The starting design was a nanobody modelled against a carrier domain-containing protein from Spirosoma. All structures and binding effects described here were computed, and none was measured.

Target: MTNYERAFQKLQQFLSRTFTLPYSTIAAYQQLQGTLGLSEWEFTEAVVVLETHFGVVLPDEALTPRLTVGELCTLVSQQAGIPNR

Starting design: EVQLVESGGGLVQAGGSLRLSCAASGFDVSKNPMTWYRQAPGKEREWVAAIFLFEPDLYADSVKGRFTISRDNSKNTVYLQMNSLKPEDTAVYYCNVAIASRFVGRPRYWGQGTQVTVSS

The two are predicted to dock like this:
């Protein structure tokens, strides 16, 4: 399973706990704060959950208010693929 | 203005204990996830422990069972209790918060760090 797929599954688990949503309603194109309606605090926690799970620190400038589920998972996958930087 | 100030580091023999503190100002520790990282000389900064709003506390495998993260909301402070310390725990320990900005990405704030040295 790719790092993108693992990140997507982890994010689905977090979103399922935060919202009463079936997994099938969570799609890569959805904006975390827009379409899914995460607060800034919920969005922040989602980011940190993924960072700690994958042992990465995402670039601050990439974490915009309109970031989608798929874009977040892509960022995580890219950082997890960069050894030691 | 966001500030994080770590304290509680020092020199300790293997098997000993230390309690690190991260005093926060400019935000509420009760409303933001907080993490501890460490960096040994010549090594990458690595994640150690996290305290969340909605998820259980999480620990790196290398410290699980030995370290405990906690917070005291009345003091706006996060702690890292470190037990059964080993020489490989020697590092500068940093606390970190990611706080949403209304106009830019999520700015990240780091403390100055506190040195932990574990001798054999």
């Amino acid at each position: 399973m790719t790092n993108y797929e693992r990140a997507f599954q982890k994010l689905q688990q977090f979103l399922s706990r935060t919202f009463t949503l079936p997994y099938s309603t969570i799609a890569a194109y959805q904006q975390l704060q827009g379409t899914l309606g995460l607060s800034e605090w919920e969005f922040t926690e989602a980011v940190v959950v993924l960072e700690t799970h994958f042992g990465v620190v995402l670039p601050d400038e990439a974490l915009t208010p309109r970031l989608t589920v798929g874009e977040l998972c892509t960022l995580v996958s890219q950082q997890a693929g960069i050894p030691n930087r | 203005e966001v500030q994080l100030v770590e304290s509680g580091g020092g020199l300790v023999q293997a098997g000993g204990s230390l309690r690190l503190s991260c005093a926060a100002s400019g935000f509420d520790v009760s409303k933001n996830p907080m993490t501890w990282y460490r960096q040994a000389p010549g090594k990458e900064r690595e994640w150690v422990a996290a305290i969340f709003l909605f998820e259980p506390d999480l620990y790196a495998d290398s410290v699980k069972g030995r370290f405990t993260i906690s917070r005291d909301n009345s003091k706006n402070t996060v702690y890292l209790q470190m037990n059964s310390l080993k020489p490989e725990d020697t590092a500068v320990y940093y606390c970190n918060v990611a706080i949403a900005s209304r106009f830019v990405g999520r700015p990240r704030y780091w403390g100055q760090g506190t040195q932990v040295t574990v001798s054999s």

Residues are numbered sequentially along each chain, not by an antibody scheme. The nanobody sat across a largely helical surface. In CDR2, Phe52 rested on target Glu45, Val48 and Val49, the backbone of residues 53 to 55 hydrogen-bonded to that glutamate, and Glu55 paired with target Arg17. In CDR3, Arg106 lay against target Phe43 and Leu63, while Arg108 formed salt bridges with target Glu51 and Asp60.

The first candidate, K31D+A98L, came out far ahead in the prediction and became the parent sequence. In CDR3, Ala98 had only grazed target Thr44, whereas leucine reached Thr44, Val47, Val48 and Leu63. In CDR1, Asp31 lost the backbone hydrogen bond that Lys31 had made to target Trp41. Filling the largely nonpolar patch probably drove the gain, although the edits were not separated.

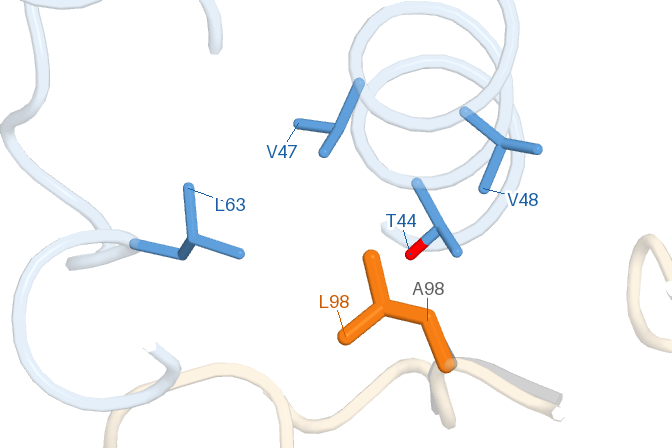
A98L beside target Thr44, Val47, Val48 and Leu63, with the old side chain in gray, the new one in orange and target residues in blue. These views use one predicted model apiece and draw its polar contacts as dashes; the discussion ignores those that don't recur across predictions.

R108M was predicted to bind far worse, and the model could not place it reliably. Besides its salt bridges, Arg108 had lain against target Val57 and hydrogen-bonded to the Leu58 backbone. Methionine offers bulk without those polar interactions, which suggests that this acidic site needed a hydrogen-bond donor.

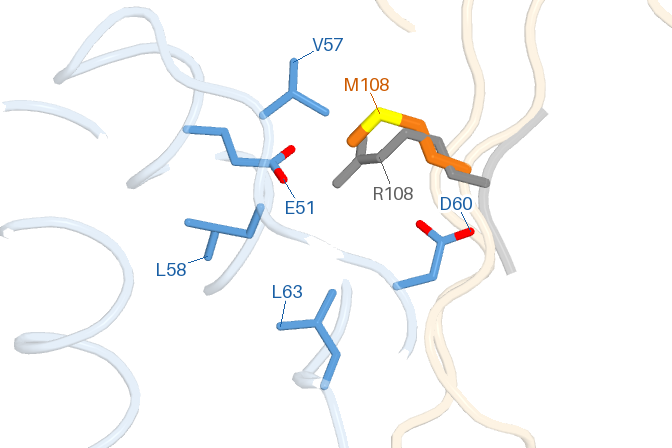
R108M laid onto the earlier design's pose, with target Glu51, Val57, Leu58 and Asp60.

P33L+F54H+E55I+P107R also fell far behind in the prediction, with no dependable binding geometry. The edits replaced Pro33 against target Thr44 and Val48, Phe54 against target Trp41, Glu42 and Glu45, and the Glu55 partner of target Arg17. Pro107 had made little contact. With all three loops altered, no single cause could be identified.

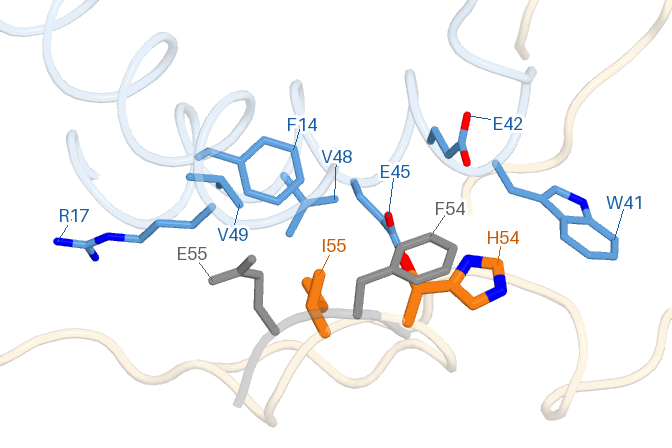
E55I and F54H near target Phe14, Arg17, Trp41, Glu42 and Glu45.

The CDR2 edit L58D was expected to give a stronger binder and was carried forward. Leu58 had merely brushed target Thr52, and aspartate made no lasting contact, so the contacts did not explain the improvement.

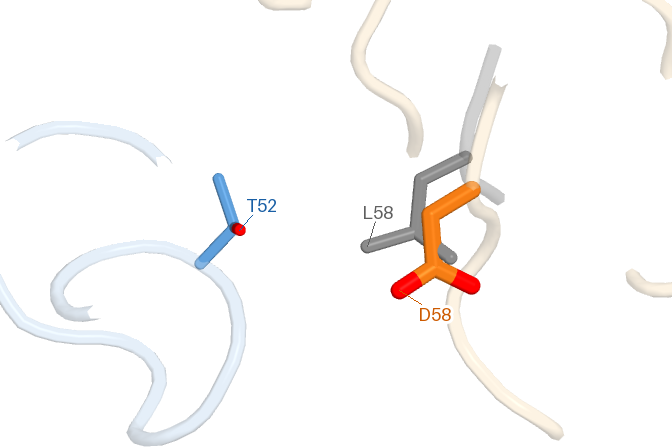
L58D near target Thr52.

T35N+L98K was predicted to bind much worse. Position 35 remained at the fringe of target Val48 and Thr52. Lys98 gained a salt bridge to target Asp60 but lost Leu63, and framework Tyr37 and Trp110 both left target Val57. A charge in the nonpolar patch plausibly cost more than the salt bridge returned.

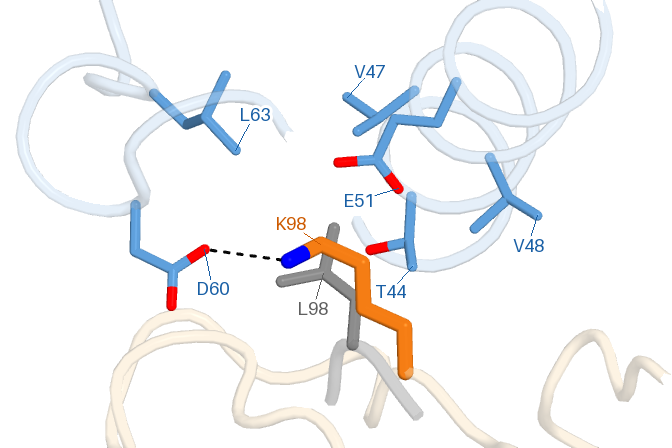
L98K among target Thr44, Val47, Val48, Asp60 and Leu63.

The prediction put F54S+L98M+A100L far behind the parent sequence. Ser54 hydrogen-bonded to target Glu45 but gave up the packing of the phenyl ring. Met98 no longer reached target Val48, and Leu100 touched target Phe43 instead of Glu40 and Trp41. Any of these packing changes could have contributed.

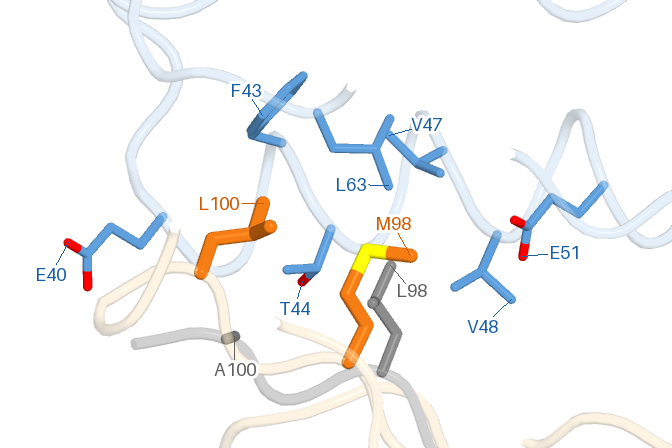
L98M and A100L with target Glu40, Phe43, Thr44, Val47, Val48 and Leu63.

A100P alone was expected to be a weaker binder. Proline kept the alanine's contact with target Glu40 but not with Trp41, and binder Leu98 slipped off target Val48. These losses appeared to outweigh new contacts elsewhere, including a backbone hydrogen bond between binder Arg106 and target Asp60.

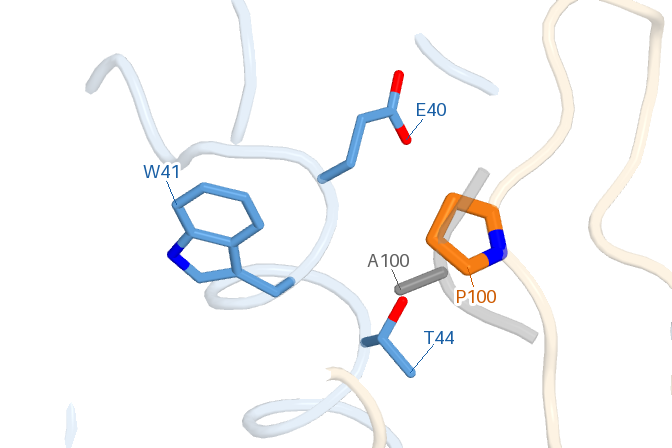
A100P beside target Glu40, Trp41 and Thr44.

D31N+T35I+L53I+E55D came out behind in the prediction. Asn31 remained marginal, Ile35 settled against target Val48, and Asp55 retained the salt bridge to target Arg17. However, Ile53 lost the leucine's contact with target Trp41, and binder Arg108 and Trp110 loosened their hold on target Leu58 and Val57, respectively. Conservative edits thus seemed able to disturb distant contacts.

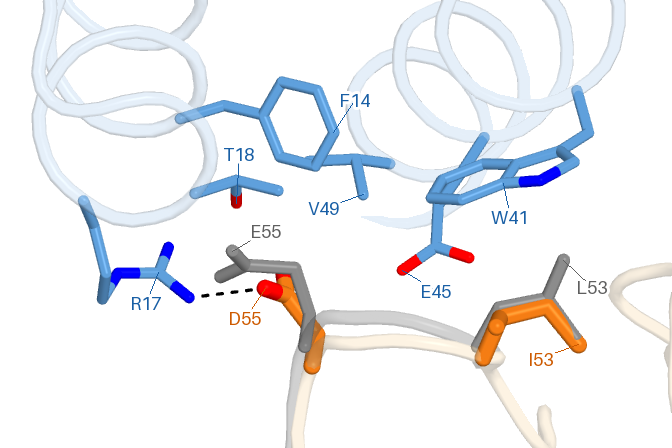
E55D and L53I with target Phe14, Arg17, Trp41, Glu45 and Val49.

F54Y+A100E+R106N+R108Q was predicted to bind far worse and yielded no trustworthy pose. It removed the arginines that had paired with target Glu40, Glu51 and Asp60, added an acid where Ala100 had touched target Glu40, and gave the Phe54 ring a hydroxyl. Charge mismatch with this acidic surface was a likely, though unisolated, cause.

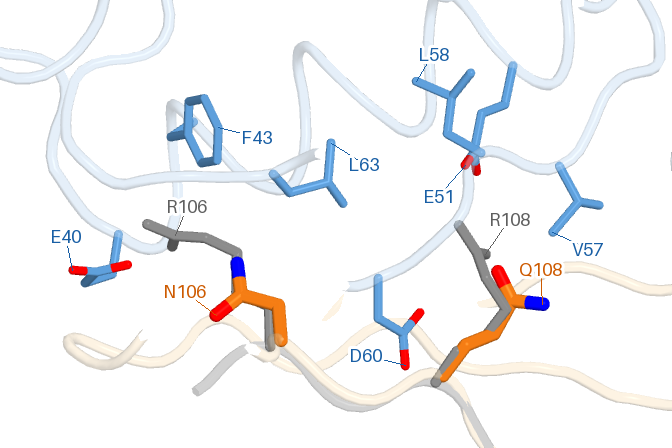
R108Q and R106N laid onto the earlier design's pose, with target Glu40, Phe43, Glu51 and Asp60.

N32Y+R106Y+P107K came out ahead in the prediction and became the parent sequence. Asn32 had made no stable contact, whereas tyrosine lay against target Trp41 and Thr44. Tyr106 gave up the salt bridge to target Glu40 but kept the hydrogen bond to Gln33, spread across Phe43, Thr44 and Leu63, and paired backbone to backbone with Leu63. Lys107, like the proline, hardly met target Asp60. Broader aromatic packing was the most plausible explanation.

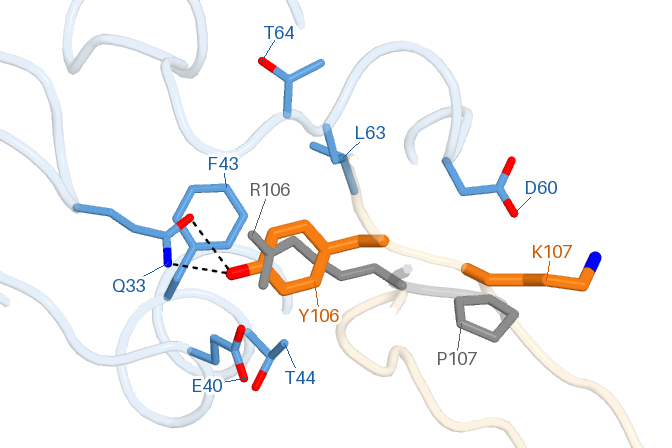
R106Y and P107K with target Gln33, Glu40, Phe43, Thr44, Asp60 and Leu63.

E55A+A100P left predicted binding essentially unchanged and was not adopted. Ala55 lost target Phe14 and Arg17 but kept its backbone hydrogen bond to Glu45, suggesting that the salt bridge was dispensable. Proline may have been tolerated here because Ala100 had already lost contact with target Trp41.

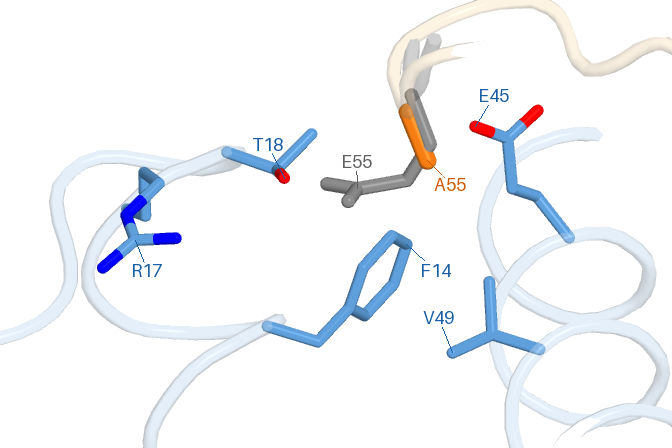
E55A with target Phe14, Arg17 and Glu45.

L53V+I99L+S101D came out level in the prediction, so the parent sequence stood. Val53 preserved the backbone hydrogen bond to target Glu45, and positions 99 and 101 had no persistent contact before or after. Binder Tyr106 lost its packing on target Gln33 and its backbone bond to Leu63 without an evident net penalty.

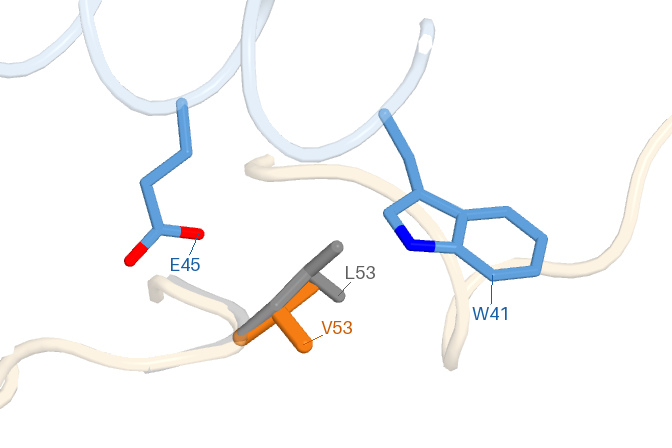
L53V beside target Trp41 and Glu45.

D31E+F54L+E55Q+Y106N was expected to be a weaker binder. Asn106 retained target Phe43 and Leu63 but not Gln33 or Thr44, and Leu54 retained target Glu45 but not Thr18 or Glu42. Glu31 drew back from target Trp41, while Gln55 exchanged target Phe14 and Arg17 for Val49. The result was consistent with aromatic rings covering this surface better than smaller side chains.

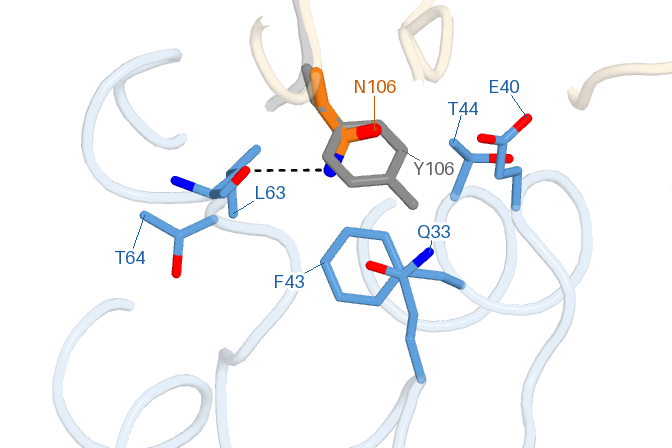
Y106N with target Gln33, Phe43, Thr44 and Leu63.

F52V+E55W+P56A was also predicted to bind worse. Valine was too short to reach target Val48 and Val49 as Phe52 had. Trp55 traded the salt bridge for packing on target Gln13, Phe14, Arg17 and Val49, and position 56 stayed out of contact. The added bulk apparently did not make up for the missing phenyl ring.

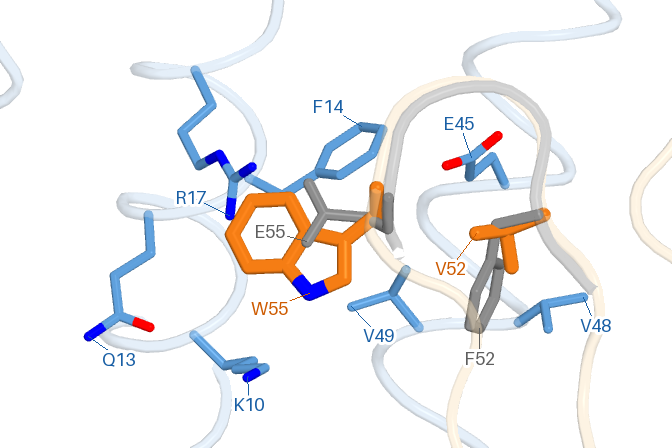
E55W and F52V with target Gln13, Phe14, Arg17, Glu45, Val48 and Val49.

L53V+I99L+A100P+R108H was predicted to bind better and became the parent sequence. His108 replaced the salt bridge to target Glu51 with hydrogen bonds to Glu51 and Asp60, while keeping the arginine's contacts with Val57 and Leu58. The other edited positions kept their previous contacts, if any. Binder Leu98 regained target Val48, and binder Tyr37 hydrogen-bonded to the target Val56 backbone. Histidine, a compact polar ring, was the likeliest contributor because the other edits had appeared in earlier candidates without benefit, but it was not tested alone.

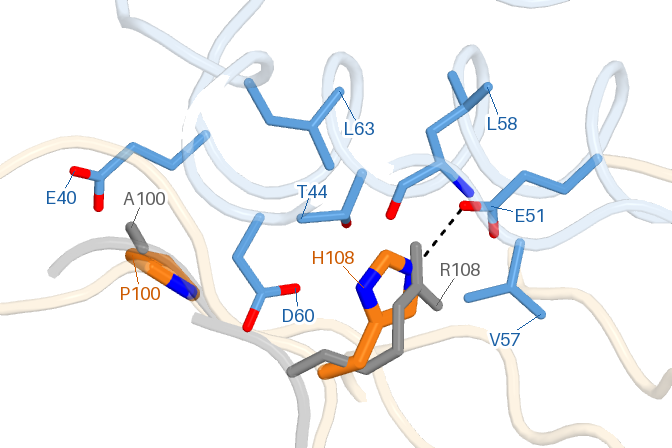
R108H and A100P with target Glu40, Glu51, Val57, Leu58 and Asp60.

K107N made no appreciable difference to the prediction and was not kept. Lys107 had by then come to rest against target Asp60, and asparagine hydrogen-bonded to it instead, so a positive charge there seemed unnecessary.

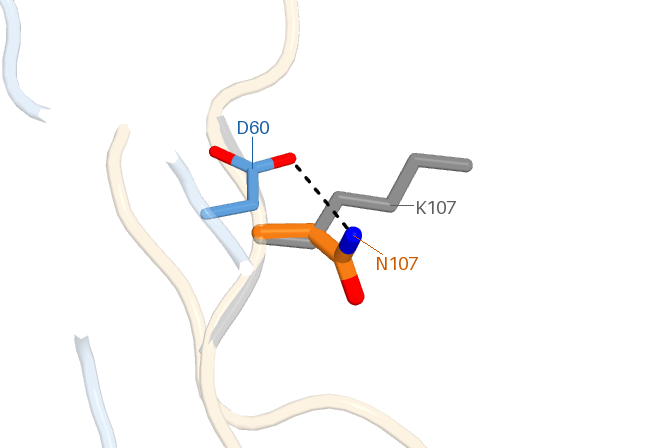
K107N beside target Asp60.

With D58E, predicted binding was again about the same, and aspartate was retained. Neither acid held a stable contact with the target, consistent with side-chain length mattering little there.

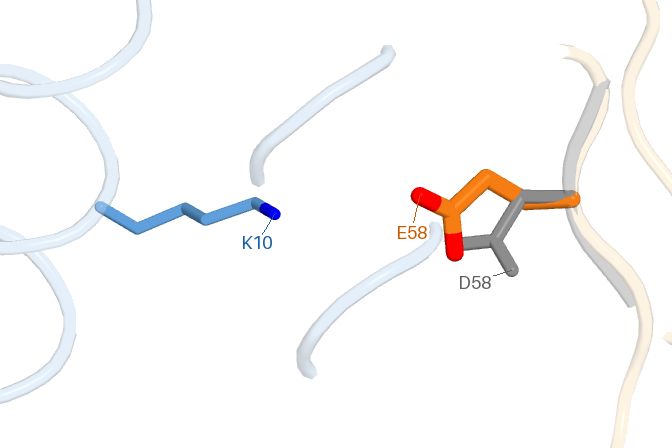
D58E near target Lys10.

Y32R+P33A+E55G was expected to bind about as well as the parent sequence, which remained in place. Arg32 still engaged target Trp41 and Thr44 and added a salt bridge to Glu40. Ala33 kept target Val48 but lost Glu45. Gly55 gave up target Phe14, Arg17 and Thr18 and scarcely reached Glu45. Either these losses were minor or the new salt bridge offset them.

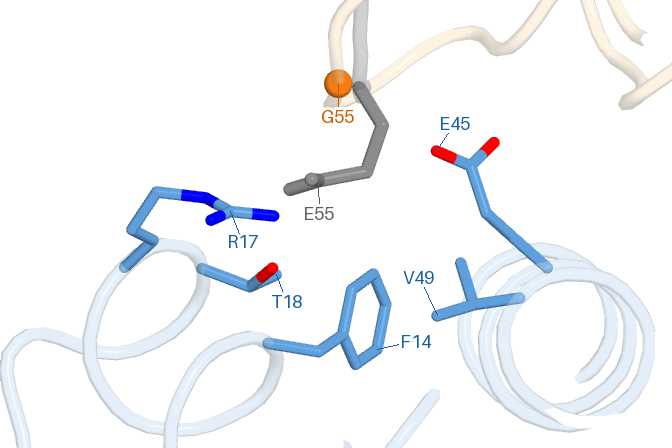
E55G with target Phe14, Arg17, Thr18 and Glu45.

The best design overall carried K31D+N32Y+L53V+L58D+A98L+I99L+A100P+R106Y+P107K+R108H. It was predicted to bind far better than the starting design, with a confidently modelled interface.

Final design: EVQLVESGGGLVQAGGSLRLSCAASGFDVSDYPMTWYRQAPGKEREWVAAIFVFEPDDYADSVKGRFTISRDNSKNTVYLQMNSLKPEDTAVYYCNVLLPSRFVGYKHYWGQGTQVTVSS

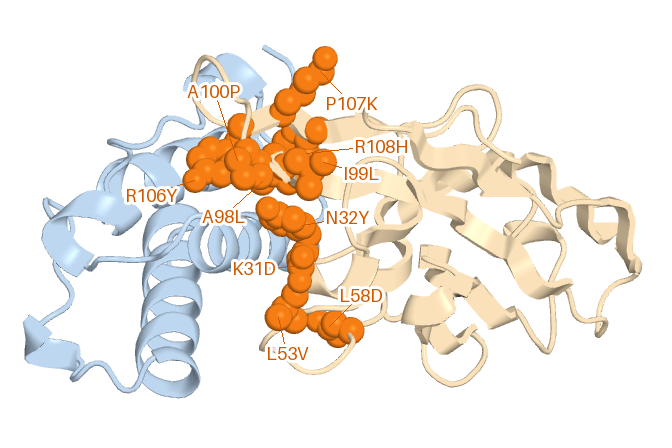
The whole final complex, with the target in pale blue, the binder in pale orange and side chains that differ from the start as orange spheres.

Although many edits were tested only in combination, the predictions favored a nonpolar core bordered by aromatic and polar contacts. Binder position 98 was best served by leucine against target Thr44, Val47, Val48 and Leu63. Phe52 covered target Val48 and Val49, Phe54 lay over target Glu42 and Glu45, and Tyr106 spanned target Gln33, Phe43 and Leu63. Position 108 favored histidine or arginine, which could donate hydrogen bonds to target Glu51 and Asp60. Tyrosine or arginine at position 32 engaged target Trp41, while the CDR2 backbone held target Glu45 and framework Tyr37 and Trp110 covered target Val57.

Aspartate was preferred to leucine at binder position 58 for reasons that remained unclear, and position 107 and the salt bridge from position 55 appeared more forgiving. The predictions argued against methionine at 108, a charge at 98, smaller replacements for the rings at 52, 54 and 106, and removing CDR3 arginines while adding an acid opposite target Glu40.